# Ranking nanobody variants against an HTH gntR-type domain-containing protein

The target, an HTH gntR-type domain-containing protein: MLAFDSFRMEEGVPIYLQIMRFVERSIAAGTARDQEELPSRRTLSAMLGVNPNTVQKAYRLLEEEGLMESRSGAKSVLTLDERKVRDVRTKLLEGEIAVLVAALKETGSSKEEALELVARLWDREGGEL

The starting nanobody, numbered sequentially: QLQLVETGGGLVKPGGSLRLSCVVSGFKVEYSAMAWVRQAPGKELEWVSSIFAVFGYIYYEDSVKGRFTISTDNAKNTLYLQMSSLKPEDTAVYYCARVGYYFYYFGFGIDHWGQGTQVTVSS

This is the structural model for those sequences.
């Protein structure tokens, strides 16, 4: 069963989006695997102290993305393959890169200048600045 | 200082229309992921719509799709929400927000808020 004990609630962010982000980050990190059960709506609601309808909305959106299925006995399981995991990683990365690219465009940086900076930082390991 | 100032709320009959405006200072709306979120009495925050104008990304929550239109006027540094076919369930305080992280067109990680503007849809 996917563990939520590392989940940290942020103020001012819709809770169902935080639940989705946590599940998708777990998929991208490889800590959530194909056929792994998600906690029941009621169990997760009790664990996080949130309305069950909020959990239901997060699970419905995950199901619409093709990342989980409802099974008999009210079980919810992740339905993943290598392509889905790669797509989740790409979407998470694109979100962060989009914010960075917008900031670079705002400062007037050219594509060439931005790519050169990325290339320099890519060659630095361990987050050394 | 960063400021987001919402206007345009009010009382309207079901089926009516309103246009919300959010005048922004301290950052450029064009280069920021922006959102409208709402909170009805006794309910959790709901994501309504988001826009990342520099990329042309636009998202709508299913319950407002086809009825609401998000847009920006980059020259005026202003975010808009055109609301039509309003329903009693649209009654809420609507907030203009800047998003620090963009996720599946929803927006995520709100780092700045407006004060909110009340929208009331009632007979």
């Amino acid at each position: 069963m996917l563990a939520f004990d590392s989940f940290r609630m942020e103020e001012g962010v819709p809770i169902y989006l935080q639940i989705m982000r946590f599940v998708e980050r777990s998929i991208a990190a490889g800590t959530a695997r194909d056929q792994e059960e998600l906690p029941s709506r009621r169990t997760l609601s009790a664990m996080l102290g949130v309305n069950p309808n909020t959990v239901q909305k997060a699970y419905r959106l995950l199901e619409e993305e093709g990342l989980m299925e409802s099974r008999s006995g009210a079980k919810s399981v992740l339905t993943l393959d290598e392509r889905k995991v790669r797509d989740v990683r790409t979407k998470l990365l694109e979100g962060e890169i989009a914010v960075l690219v917008a900031a670079l465009k705002e400062t007037g940086s050219s594509k060439e200048e931005a790519l050169e900076l990325v290339a320099r930082l890519w060659d630095r390991e361990g987050g050394e600045l | 200082q960063l400021q987001l100032v919402e206007t345009g709320g009010g009382l309207v009959k079901p089926g009516g229309s309103l246009r919300l405006s959010c005048v922004v200072s301290g950052f450029k709306v064009e280069y920021s992921a922006m959102a409208w979120v709402r909170q009805a009495p006794g309910k959790e925050l709901e994501w309504v719509s988001s826009i990342f104008a520099v990329f042309g990304y636009i998202y709508y929550e299913d319950s407002v799709k086809g009825r609401f239109t998000i847009s920006t006027d980059n020259a005026k540094n202003t975010l808009y929400l055109q609301m039509s076919s309003l329903k009693p369930e649209d009654t809420a305080v609507y907030y203009c927000a800047r998003v620090g992280y963009y996720f599946y067109y929803f927006g995520f990680g709100i780092d700045h808020w407006g004060q909110g503007t009340q929208v009331t849809v009632s007979s």

All structures and outcomes here come from computation, not from experiment.

## F52I

Does the F52I mutant show enhanced predicted affinity over the starting design?

No, it is greatly diminished. In the binder's CDR2, F52 rests against A98, V99 and A102 on a target helix. With isoleucine, the nanobody cannot be placed reliably, suggesting that these small residues suit a flat ring better than a branched chain.

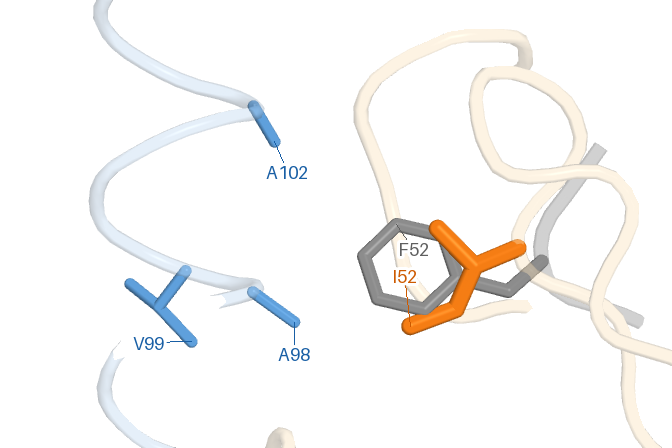
F52I beside target A98, V99 and A102, with the old side chain gray, the new one orange and target residues blue. Only one of the repeated predictions is pictured each time, with dashes for its possible hydrogen bonds; the text counts only contacts that most of the models share.

## Y102F

Is complex formation favoured or disfavoured by Y102F?

Neither; it is predicted to be about the same, so the start remains the current lead. CDR3's Y102 only grazes target G95 and V99, while phenylalanine makes a backbone-to-backbone hydrogen bond with G95. The hydroxyl appears dispensable.

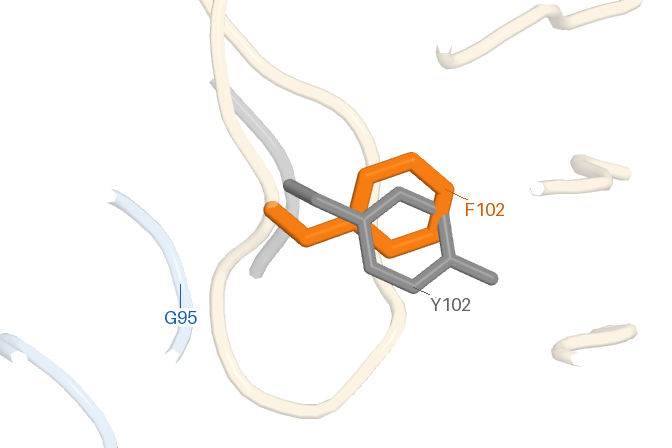
Y102F beside target G95.

## K28A and F52W

How do K28A and F52W change binding?

They severely erode predicted binding, leaving no trustworthy pose. CDR1's K28 only brushes target E106, so the likelier cause is F52W, whose larger ring may not fit against target A98, V99 and A102.

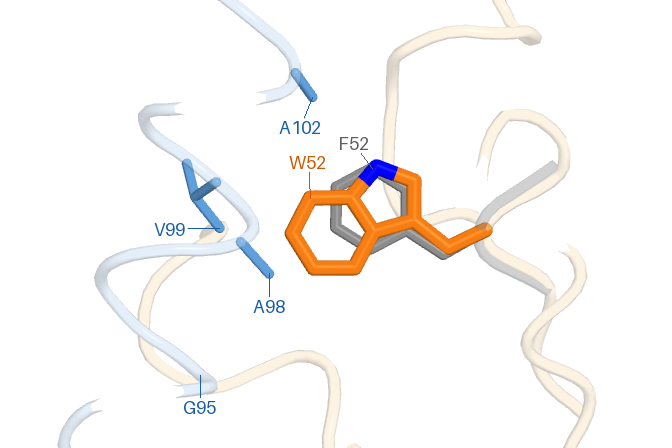
F52W laid onto the earlier design's pose, with target G95, A98, V99 and A102.

## F103Y and Y104G

Does the mutant with F103Y and Y104G bind less or more avidly than the current lead?

About equally avidly, as modelled, and it is set aside. In CDR3, F103 lies against target E24 and L92, while Y104 hydrogen-bonds to E24 and touches target K91. Afterwards Y103 leans on K91, G104 has no lasting contact, and binder F108 leaves target V13 and Q18. Binder Y101 gains target A98, but the contacts do not clearly explain the tie.

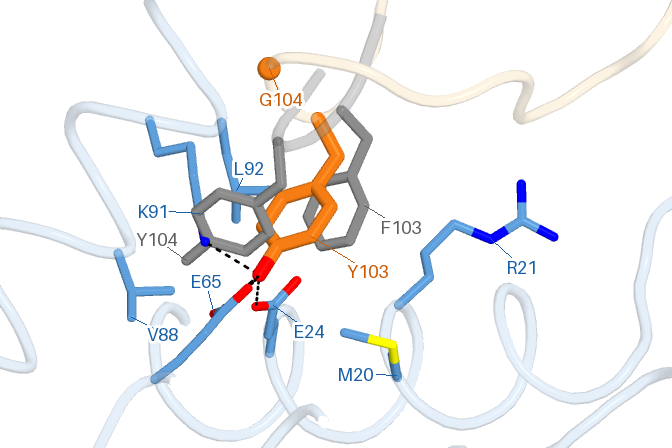
F103Y and Y104G near target E24, K91 and L92.

## F52V and V54D

With F52V and V54D, does the nanobody bind more tightly?

No; predicted binding is far weaker, with no dependable pose. Valine removes the ring at 52, as isoleucine does, which may be enough to explain the drop. The effect of charging CDR2's V54, which skims target A102 and K105, cannot be separated out.

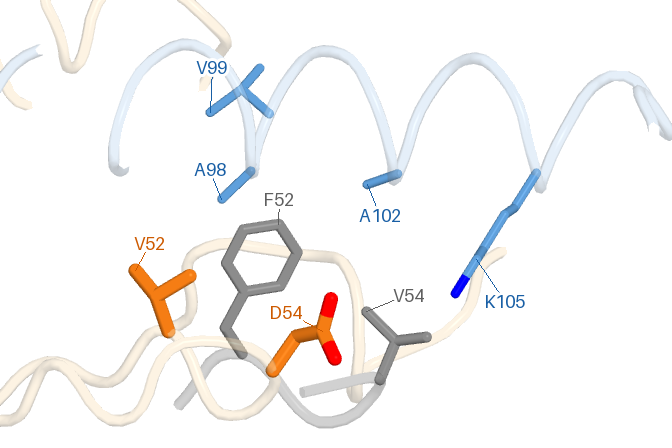
F52V and V54D with target A98, V99, A102 and K105.

## Y102L and G107P

Where does the mutant with Y102L and G107P land relative to the current lead?

Above it in the predictions, and both CDR3 swaps are carried forward. L102 stays peripheral, near target G95 and now E96 instead of V99. P107 grazes target V13 as well as L17, and binder F55 gains target K105. Proline may stiffen the loop in a useful shape, though neither swap is tested alone.

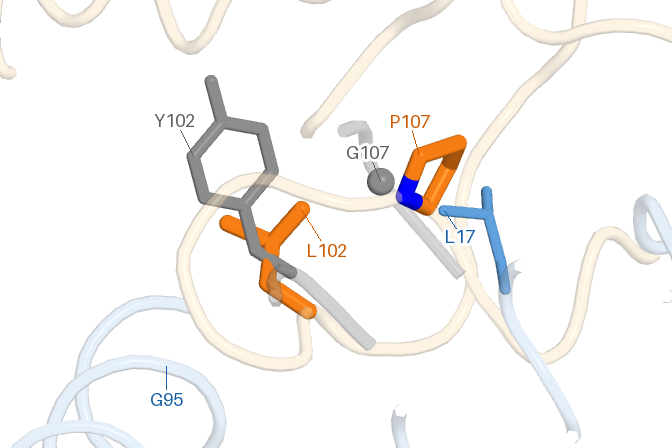
Y102L and G107P with target L17 and G95.

## V54D and G109N

Do V54D and G109N enhance predicted affinity over the current lead?

No, they sharply diminish it, and the pose becomes uncertain. Beforehand, binder V54 lightly touches target A102 and K105, and CDR3's G109 does the same with target E10 and V13. Aspartate may be costly to shield from water, or asparagine may crowd the loop.

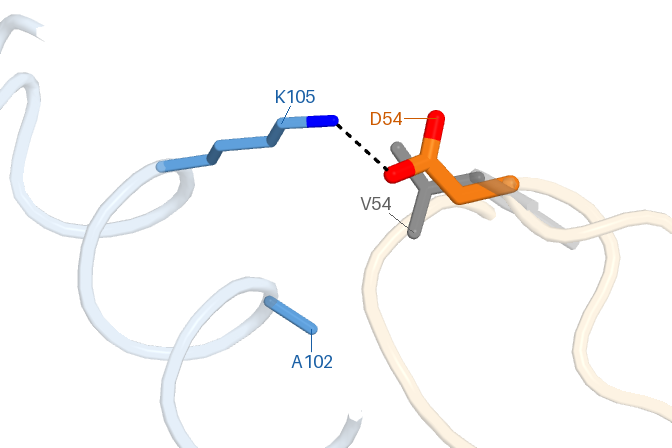
V54D beside target A102 and K105.

## F106A and G109A

Do F106A and G109A favour or disfavour complex formation?

Neither, by prediction, so they are not kept. CDR3's F106 covers target L17, M20 and L61, whereas alanine reaches only L17, and framework W47 loses its backbone hydrogen bond to target Y16. Binder A109 keeps glycine's light contacts. Why the losses cost so little is unclear.

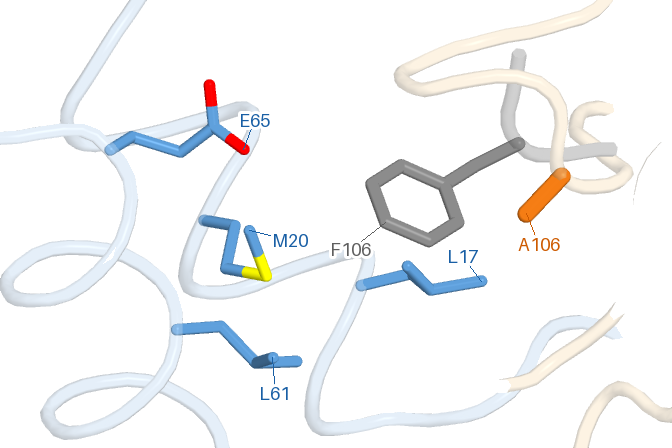
F106A with target L17, M20, L61 and E65.

## F103Y and Y104G alongside L102 and P107

What do F103Y and Y104G do to binding once the loop carries L102 and P107?

They boost predicted binding and join the current lead. Before, binder Y104 supplies the hydrogen bond to target E24. Now Y103 supplies it while nestling against target M20, K91 and L92, and G104 merely skims K91. The same pair is neutral in the starting design, so its value appears to depend on the surrounding loop.

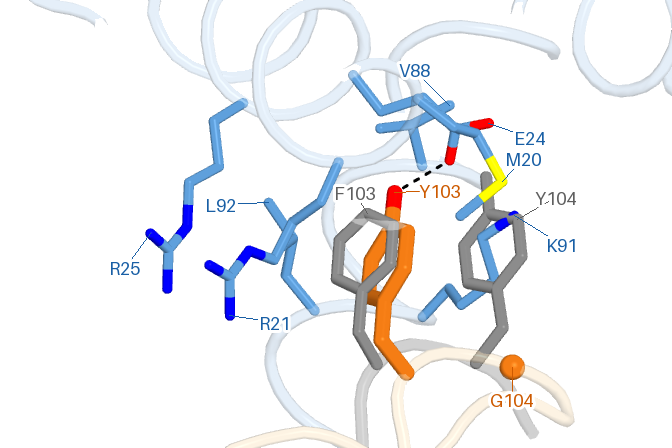
F103Y and Y104G among target M20, E24, K91 and L92.

## Y103D and G109D

Is the target bound less or more avidly with Y103D and G109D?

Far less avidly, according to the prediction, which finds no convincing pose. Binder Y103 hydrogen-bonds to target E24, and G109 has a backbone hydrogen bond to target E10. Both aspartates would therefore face glutamates, so repulsion and the lost ring are plausible causes.

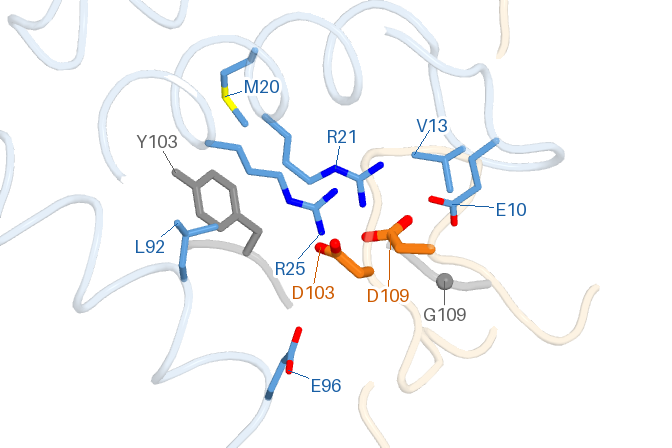
Y103D and G109D laid onto the earlier design's pose, near target E10, V13, M20 and L92.

## F108E

Does the F108E mutant bind more tightly than the current lead?

No; computed binding is much weaker, and no reliable complex emerges. CDR3's F108 sits against target V13, L17, Q18 and R21. Although glutamate might pair with that arginine, this partly greasy surface seems to need the ring's broad nonpolar face.

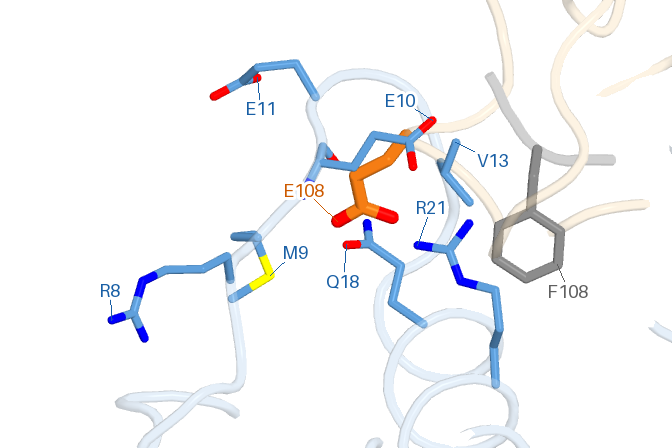
F108E laid onto the earlier design's pose, near target E10, V13, Q18 and R21.

## G109S

Where does G109S place relative to the current lead?

Above it, as computed, and the swap is kept. Serine gives up the backbone hydrogen bond to target E10 and only brushes target V13. Elsewhere, binder Y103 gains a hydrogen bond to target E65, and binder F108 trades target L17 for L92. The benefit is probably indirect, through a resettled CDR3.

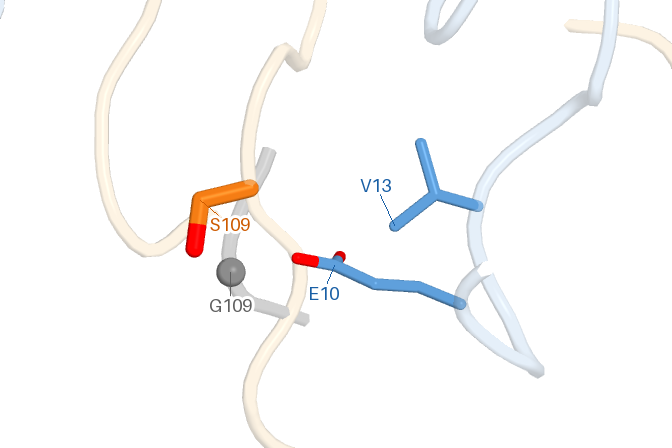
G109S beside target E10 and V13.

## Y31N and G104E

Is predicted affinity enhanced by Y31N and G104E?

No, it is diminished. CDR1's Y31 lies across target K105 and E106, but the shorter asparagine keeps only E106, and binder F55 loses target A102 and K105. Binder E104 forms a salt bridge with target K91 yet sits near target E65, whose like charge may offset that gain.

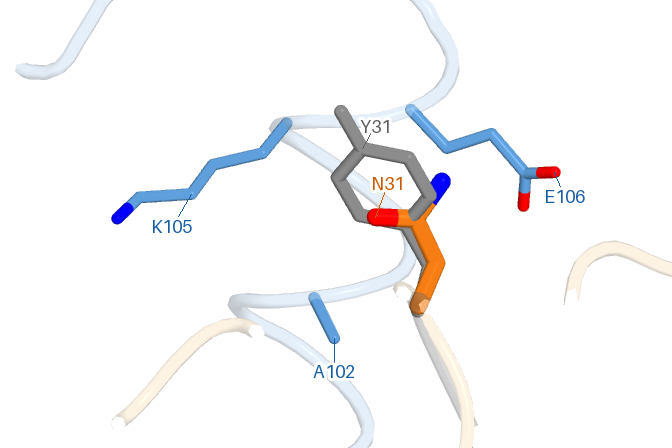
Y31N with target A102, K105 and E106.

## Y101N and F108Y

Is the complex favoured or disfavoured by Y101N and F108Y?

Disfavoured, as modelled. CDR3's Y101 hydrogen-bonds to target R25 and presses on G95 and E96, all of which asparagine scarcely reaches. Binder Y108 adds a hydrogen bond to target E24, but binder Y103 loses target E65. Either swap could be responsible.

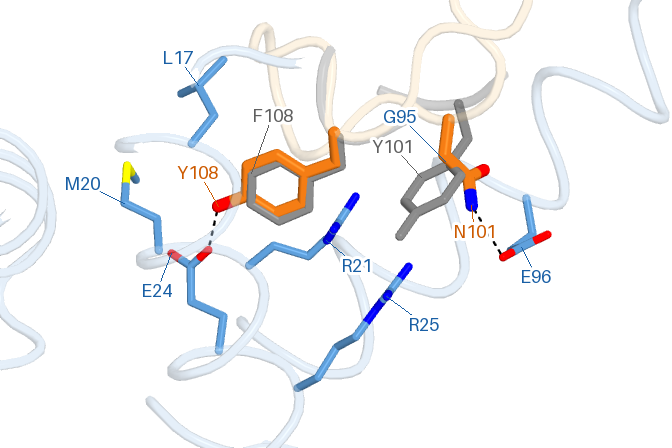
Y101N and F108Y near target R21, E24, R25, G95 and E96.

## Y101S and F106R

How does binding respond to Y101S and F106R?

Predicted binding erodes. Serine loses the hydrogen bond to target R25 and most of tyrosine's packing. Arginine leaves target L61 and forms salt bridges with target E24 and E65, while binder Y103 loses its hydrogen bonds to both. The new charge may simply displace an existing partner.

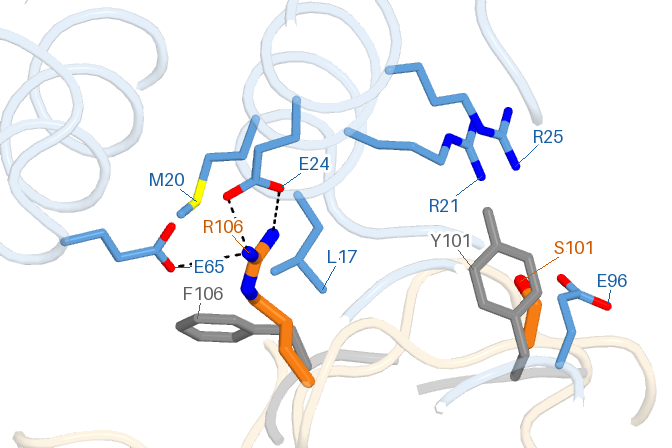
Y101S and F106R near target M20, E24, R25, E65 and E96.

## F55V and Y101T

Does the nanobody bind less or more avidly with F55V and Y101T?

Less avidly, by prediction. CDR2's F55 spans target A98, V101, A102 and K105, whereas valine just grazes the first two. Threonine hardly reaches target R25, and binder Y103 again loses its hydrogen bonds. Shrinking both rings probably sacrifices too much packing.

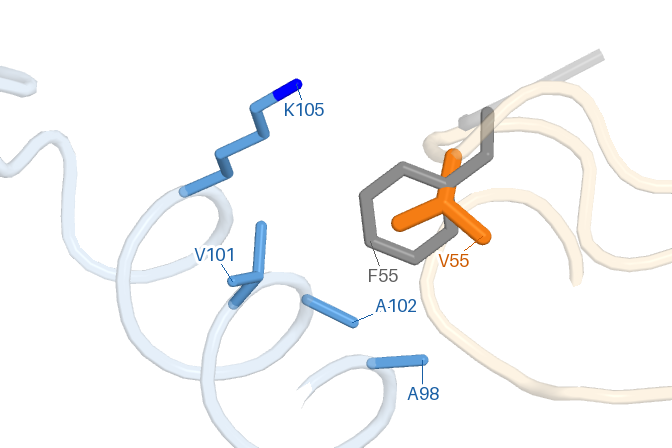
F55V with target A98, V101, A102 and K105.

## V54D and L102F

Do V54D and L102F give tighter binding than the current lead?

No; predicted binding is far weaker. Both positions go from light to closer contact: D54 forms a salt bridge with target K105, and F102 settles on target G95, A98 and V99. However, binder F55 loses target A102 and K105. Aspartate is the likelier culprit, since every mutant carrying it falls far behind, though it is never tested alone.

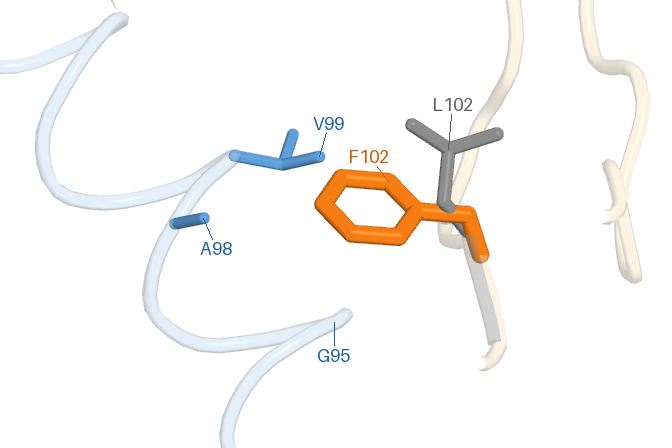
L102F with target G95, A98 and V99.

## What does this target want from a binder?

The best design carries Y102L, F103Y, Y104G, G107P and G109S, and is predicted to bind far better than the start: QLQLVETGGGLVKPGGSLRLSCVVSGFKVEYSAMAWVRQAPGKELEWVSSIFAVFGYIYYEDSVKGRFTISTDNAKNTLYLQMSSLKPEDTAVYYCARVGYLYGYFPFSIDHWGQGTQVTVSS

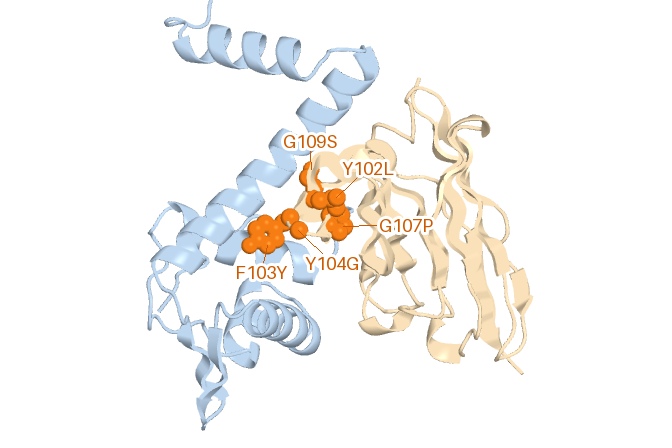
The final complex, with the target pale blue, the binder pale orange and side chains that differ from the start as orange spheres.

The predictions favour aromatic rings spread over the target's helices. Binder F52 and F55 cover the patch around target A98 and A102, with binder Y31 beside them. In CDR3, F108 lies on target M20, R21 and L92, while tyrosines combine packing with hydrogen bonds: Y101 to target R25, and Y103 to target E24 and E65. Single swaps support F52 and F108; evidence for the others comes from pairs. Framework contacts, including binder E46's salt bridge to target K57, are untested.

Around these rings, the predictions favour L102 with P107, Y103 with G104 in that setting, and serine at 109, perhaps because they shape the loop. Binder position 106 tolerates alanine, at least alongside A109.

The predictions disfavour replacing F52, shrinking Y101, and the mutants with acidic residues at binder positions 54, 103, 104, 108 or 109. A new salt bridge is no guarantee of progress: each mutant here that gains one also loses other contacts and ranks lower.